# Minibinder designs against the probable chemoreceptor glutamine deamidase CheD from Bacteriovorax

Target sequence: MNENILCLNIGELIVTGDDVVISTTLGSCVSVCLYSSSKKTVGIIHYALPCFLENSEEGDDLRYGDRAIPILIEEMVKATKEPVTGLKAKIVGGANCFIRDSKGGLDDIGERNIEMAKKILKQFRIEIVGEHTGGDVGRKVLYYGLEGRLQVASLTKLE

Starting minibinder: QLEDLFLYLEVKDEKDKEEIISRLSKLDLEFDASYSEEEGSYVLLVGPPPYVDFTSESFKKLLKRLEELGVKVEIFKVKRPFKEVQ

Folding the sequences together gives this model.
């Protein structure tokens, strides 16, 4: 494919008004995908852990949902010059495929990442219009600029 | 074909996990990393962005290093077609 494709890894953020495809791979990490239809602008973050303060390490705020999501929202507002209420969100990721014998346990990082995304987006009154979260398999994700389309494919073990 | 393949790595040592992530970053690969206290291990999903060169010397060195570390490697693939999230 000769499309303009941008790769998004852990702790990375992209905000763009360009006709590009943003590619990312998610296990227990979550991406929050923001879209402004009026400005044809998209934003996406790939974070790994829900809470910055509980981990106590200085440095990369974008690895933590409670820091990364507000930063993403701020960057979208700066790029579009419109209020947060004009943004729509989709949430993807947060699989539990890495915890082999415990579902819903205290270290279900995927579930905690999903809950953090919903908490922050609700606090900012941003409507969540789509979701492909949880489960026990990883995901390949394509997020399209201009229109804010989100495409997801599950991973399956090669036998 | 190759652009649909992913590696699933199970890594028990944090130092090994940090080394592997450093190597992955230099190879411009997509990856996700998670830790499970119950399993006592990190799980890495490593996937190709478009134009990944699986024949590079650096990637071959990564595979050899994974073998030396005793990292269990499984192969996954994208289950097509992609689904639109409305």
């Amino acid at each position: 494919m000769n499309e303009n494709i941008l790769c998004l890894n852990i702790g990375e953020l992209i905000v763009t008004g360009d006709d590009v495809v943003i590619s990312t791979t998610l296990g227990s990490c979550v991406s929050v995908c923001l879209y402004s239809s009026s400005k044809k602008t998209v934003g996406i973050i790939h974070y790994a852990l829900p809470c910055f303060l509980e981990n106590s390490e200085e440095g990369d705020d974008l690895r933590y949902g409670d820091r990364a999501i507000p930063i993403l929202i701020e960057e979208m507002v700066k790029a579009t010059k419109e209020p947060v209420t004009g943004l729509k969100a989709k949430i993807v990721g947060g699989a539990n495929c890495f915890i082999r014998d415990s579902k819903g346990g205290l270290d279900d990082i995927g579930e905690r990442n999903i809950e953090m995304a919903k908490k922050i987006l609700k606090q900012f009154r941003i409507e969540i219009v789509g979701e492909h979260t949880g489960g026990d398999v990883g995901r390949k994700v394509l997020y399209y600029g201009l229109e804010g389309r989100l495409q997801v494919a599950s991973l399956t073990k090669l036998e | 074909q190759l652009e649909d393949l992913f590696l699933y790595l199970e890594v028990k040592d944090e130092k090994d996990k940090e080394e592997i992530i450093s190597r992955l970053s230099k190879l411009d690969l997509e990856f996700d990393a998670s830790y499970s206290e119950e399993e006592g291990s990190y799980v890495l999903l490593v996937g190709p962005p478009p134009y990944v060169d699986f024949t590079s010397e650096s990637f071959k060195k990564l595979l050899k290093r994974l073998e030396e570390l005793g990292v269990k490697v499984e192969i996954f693939k994208v289950k097509r077609p992609f689904k639109e999230v409305q």

All structures and binding outcomes described here were predicted by computation, and none was measured.

## The binder's second strand

The first design carried E30→L in the binder's second strand. The glutamate had packed against target C7, S23 and T24, hydrogen-bonded to S23 and T25, and formed a salt bridge with K140. The mutant was expected to be a weaker binder than the starting design, which remained the current lead. Leucine touched only target I10, and neighboring binder residues L29 and F31 lost their backbone hydrogen bonds to target N9. A hydrocarbon side chain cannot pair with hydroxyls or a lysine's charge, which probably explained the loss.

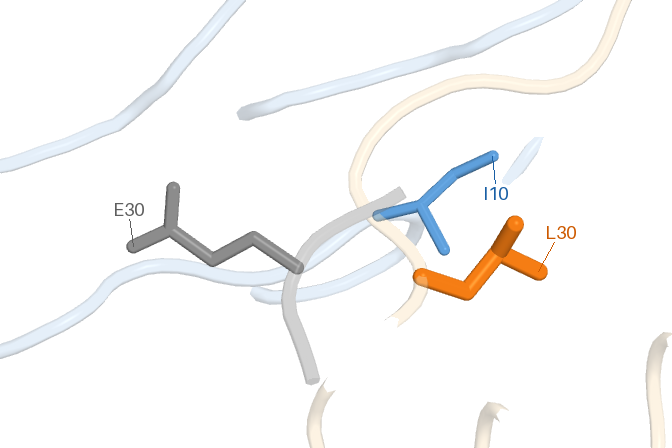
E30→L near target I10, with the old binder laid onto the new pose, the old side chain in gray, the new one in orange and target residues in blue. Throughout, dashed lines are the polar contacts of just the one model drawn; the text follows the consensus of the predictions, so the two can differ.

## The fourth strand and the tail

F76→Y added a hydroxyl to a ring in the binder's fourth strand that lay against target L155, T156 and K157. Predicted binding was about the same, and the current lead stayed. Tyrosine kept these contacts and made no new hydrogen bond to the target, suggesting that the hydroxyl was tolerated but had no job to do.

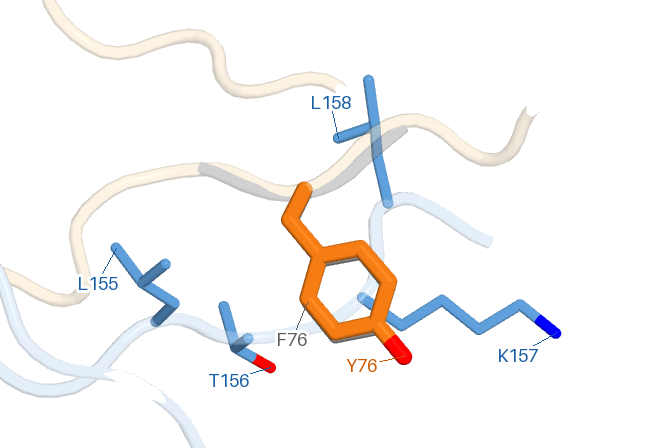
F76→Y beside target L155, T156, K157 and L158.

Further along that strand, V78→A shortened a side chain that had packed against target K140. This design was expected to be a stronger binder and became the current lead. Alanine only grazed target A153, S154 and L155. Elsewhere, binder D32 gained a hydrogen bond to the backbone of target S28, and binder K79 replaced K77 in packing against target T156. The smaller residue may have let the strand settle more comfortably, though the contacts gave no clear explanation.

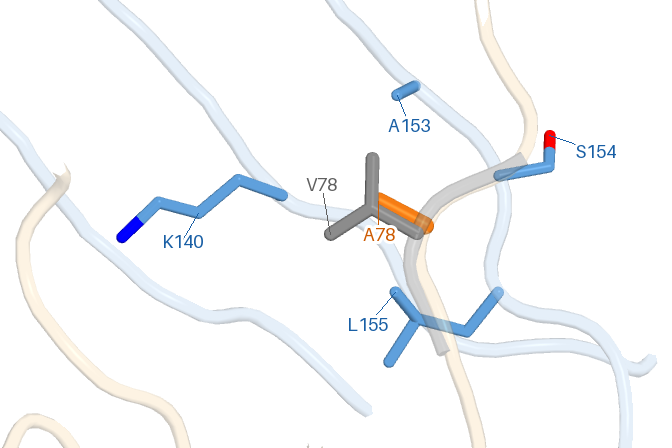
V78→A with target K140, A153, S154 and L155.

In the binder's C-terminal tail, F82→L replaced a ring that rested on target K140, L142, Q151, V152 and A153. The design was expected to bind about as well as the current lead and was not kept. Leucine reached the same residues, although binder K79 lost its backbone hydrogen bond to target S154. The patch seemed to need hydrophobic bulk more than aromatic character.

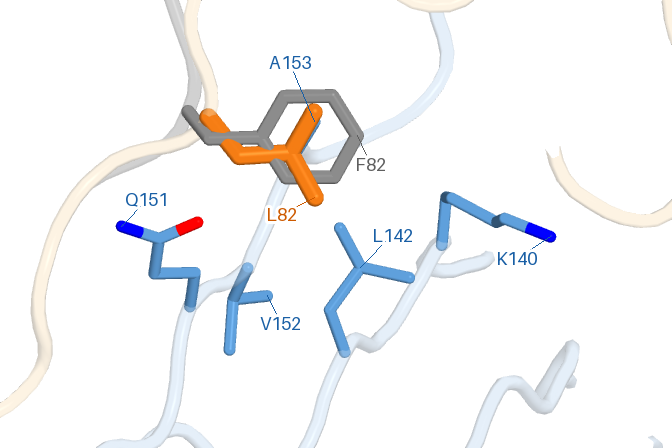
F82→L against target K140, L142, Q151, V152 and A153.

Back in the fourth strand, I75→L altered a residue that packed on target L158 and shared a backbone hydrogen bond with it. Expected binding was essentially unchanged, so the current lead stood. Leucine preserved both interactions, as seemed reasonable for an isomer of similar hydrophobicity at a position that bonded through its main chain.

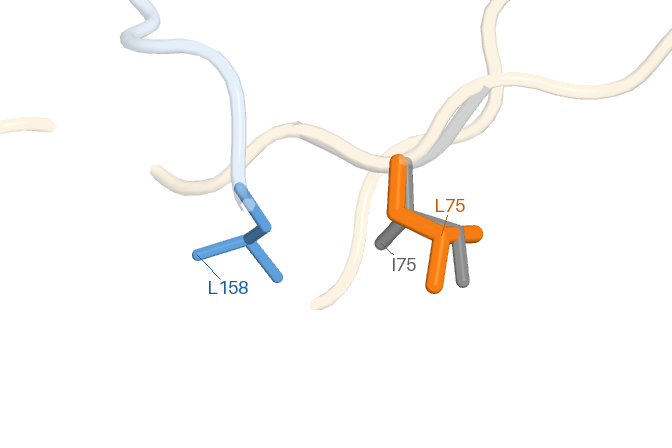
I75→L next to target L158.

## Beside target N9 and along the tail

The next mutation was F31→Y in the binder's second strand, where phenylalanine packed on target N9 and I10 and its backbone hydrogen-bonded to N9. The result was expected to be a stronger binder, and it took over as the current lead, carrying both V78→A and F31→Y. Tyrosine made the same contacts, so these did not account for the gain. A more polar ring tip might have suited a partly exposed position, but no new hydrogen bond to the target appeared.

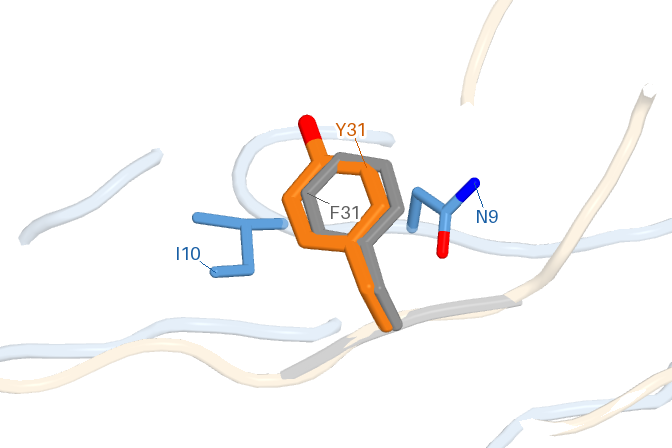
F31→Y beside target N9 and I10.

F82→L was then tried on this new background, again replacing the ring that lay over target K140, L142 and Q151 through A153. The prediction showed no real change in binding, and the current lead kept its phenylalanine. Leucine covered the same patch and also touched target V141, while the backbone bond between binder K79 and target S154 was again lost. The two side chains appeared roughly interchangeable here.

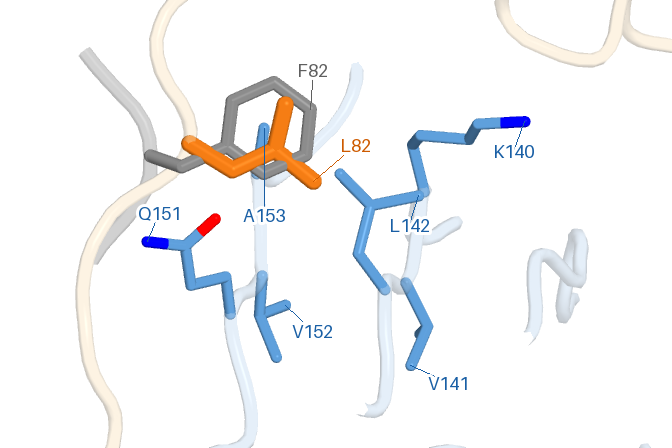
F82→L with target K140, V141, L142, Q151, V152 and A153.

V85→W put a much larger residue near the binder's C terminus. Valine had nestled among target G130, E131, H132, L150 and V152, with its backbone hydrogen-bonded to K90 and L150. A weaker binder was expected from this change, and it was dropped. Tryptophan packed on K90, H132, L150 and V152, but lost contact with G130 and E131 as well as the hydrogen bond to K90. The indole was probably too large to sit where valine had without shifting the backbone.

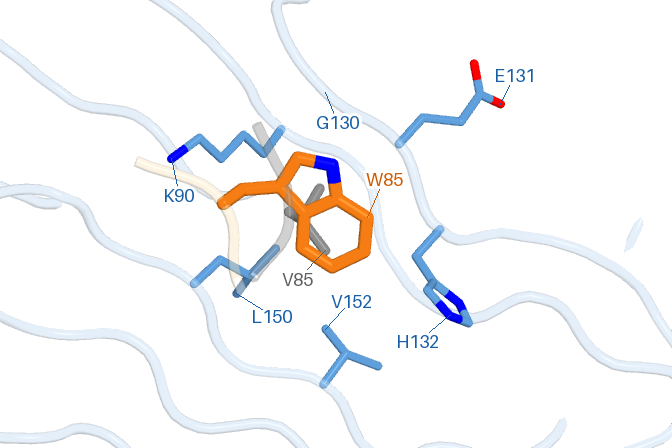
V85→W among target K90, G130, E131, H132, L150 and V152.

## Around target T25 and K140

In the binder's first strand, F6→I removed a ring that packed against target T25, K140 and L155. The isoleucine design was expected to be a weaker binder, leaving the current lead in place. It still touched T25 and L155 but no longer reached K140. A flat ring can lie along a lysine's hydrocarbon stem, and the shorter, branched side chain likely could not span that distance.

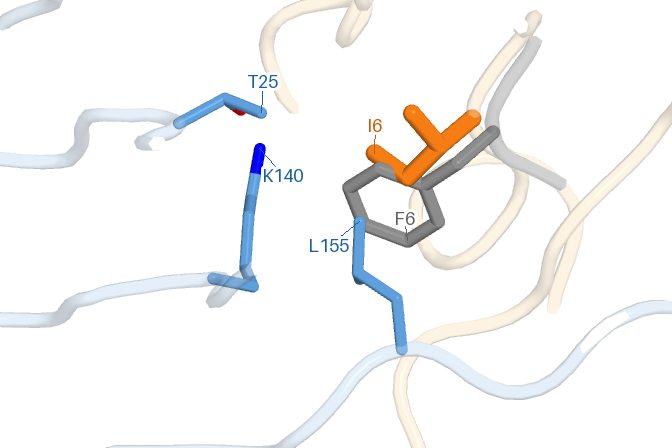
F6→I with target T25, K140 and L155.

Another design, F6→Y, added a hydroxyl to that same ring between target T25, K140 and L155. Its expected binding was level with that of the current lead, which was retained. Tyrosine touched all the same residues, supporting the idea that the ring's shape and reach mattered while the hydroxyl added little.

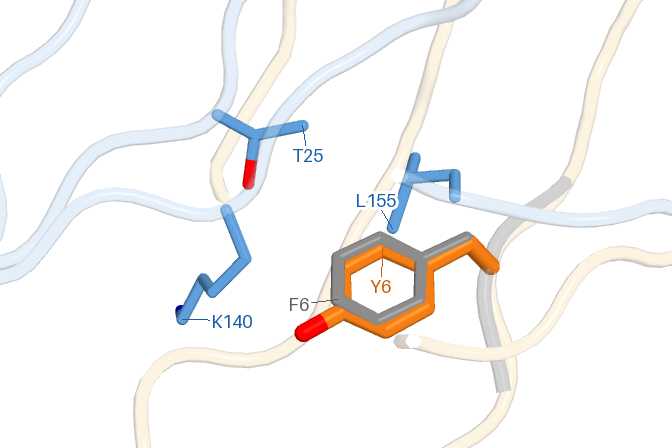
F6→Y against target T25, K140 and L155.

E30→M returned to the binder glutamate that packed on target C7, S23 and T24, hydrogen-bonded to S23 and T25, and paired with K140. This design was expected to bind more weakly than the current lead and was set aside. Methionine preserved the packing but lost the hydrogen bonds and the salt bridge. Binder D4 formed its own salt bridge with target K140, which apparently did not compensate. Together with the leucine result, this suggested that filling the space was not enough and that the site favored the carboxylate.

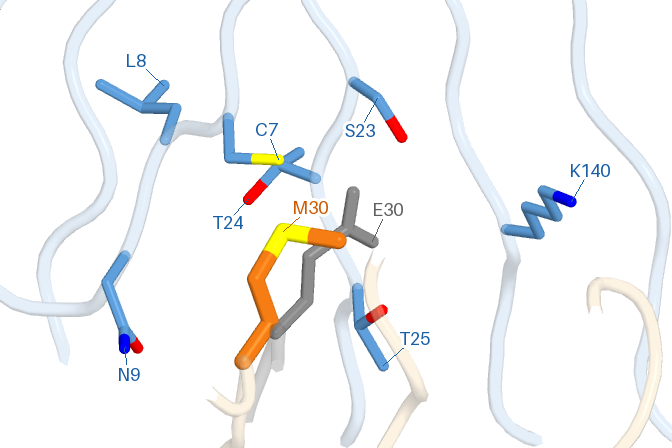
E30→M near target C7, S23, T24, T25 and K140.

## The target's S28 loop, K90 and the L155 patch

S34→N lengthened a polar residue in the binder's second strand that had hydrogen-bonded to target S28. With asparagine, the design was expected to be a stronger binder, and the mutation joined V78→A and F31→Y in the current lead. The new side chain kept the bond to S28, added one to the backbone of target A48, and packed against target I109. An amide reaches farther than a serine hydroxyl and offers separate donor and acceptor groups, which probably let it bridge the two target loops.

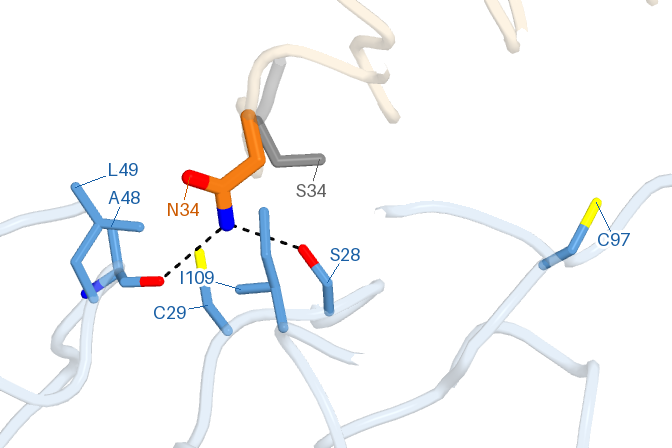
S34→N with target S28, C29, A48, L49 and I109.

At the binder's C terminus, Q86→N shortened a side chain that packed on target K90 and V129. The design was expected to be neither a stronger nor a weaker binder, and it was not carried forward. Asparagine only brushed K90, V129 and G130. Since loosening these contacts had no evident cost, the terminal side chain probably contributed little.

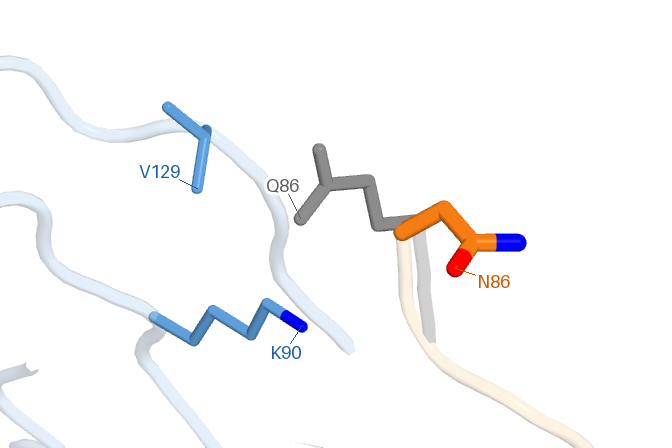
Q86→N near target K90 and V129.

F6→L placed another aliphatic residue where the binder's phenylalanine met target T25, K140 and L155. The predictions pointed to a weaker binder, so the current lead was unchanged. Leucine held on to L155 alone. Both aliphatic replacements had lost K140 whereas tyrosine had kept it, consistent with a need for an aromatic ring's reach.

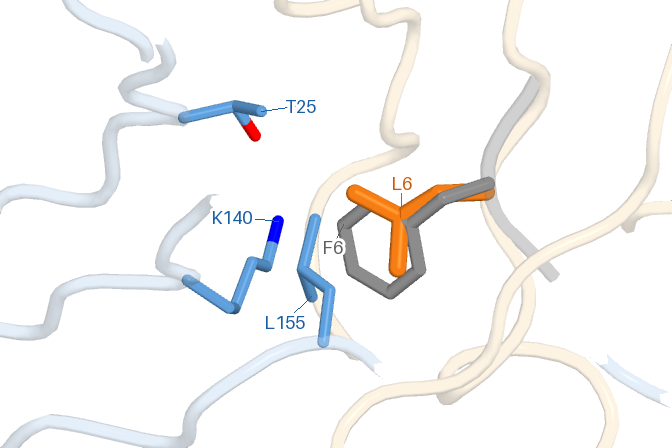
F6→L beside target T25, K140 and L155.

In the binder's third strand, L45→A cut back a side chain that packed against target T25, F98 and L155. This design was expected to be a far weaker binder and was discarded. Alanine made only faint contact with T25 and none with F98 or L155, and binder E37 lost its backbone hydrogen bond to target D107. The truncation probably left a hole in a central hydrophobic cluster, beside the patch that binder F6 also covered.

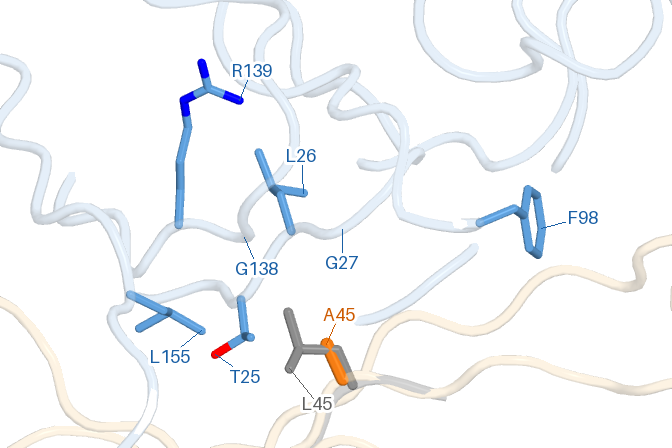
L45→A with target T25, L26, G27, F98 and L155.

## The whole interface

The best design combined F31→Y, S34→N and V78→A. It was expected to be a far stronger binder than the starting design, and its interface was predicted with confidence.

Final minibinder: QLEDLFLYLEVKDEKDKEEIISRLSKLDLEYDANYSEEEGSYVLLVGPPPYVDFTSESFKKLLKRLEELGVKVEIFKAKRPFKEVQ

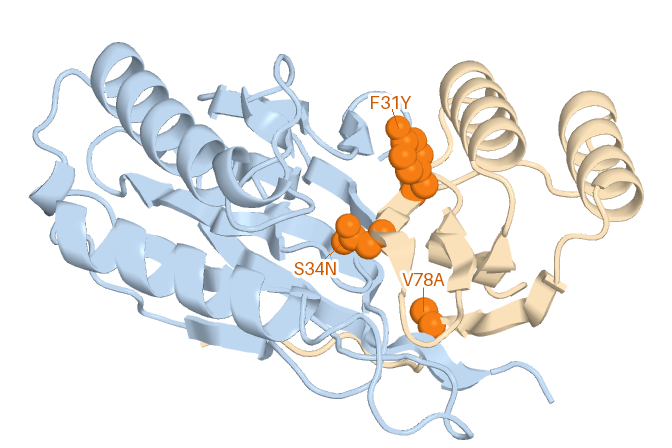
The final complex, with the target in pale blue, the binder in pale orange and the side chains that differ from the start as orange spheres.

The predictions favored a well-filled hydrophobic center around target T25, F98 and L155, with leucine's bulk at binder position 45 and an aromatic ring at position 6 that also reached target K140. Next to this center, they favored specific polar partners: glutamate at binder position 30 for target S23, T25 and K140, and asparagine at 34 to link target S28 with the backbone of A48. Tyrosine at binder position 31 and alanine at 78 were also preferred, for less clear reasons.

The binder's fourth strand and tail followed the target from L150 to L158 through backbone hydrogen bonds. Conservative swaps at binder positions 75, 76, 82 and 86 made little predicted difference, while position 85 favored compact valine over tryptophan. The changes to avoid, according to the predictions, were a hydrophobic replacement for binder E30, an aliphatic residue in place of F6, a bulky ring at V85 and, above all, truncation of L45.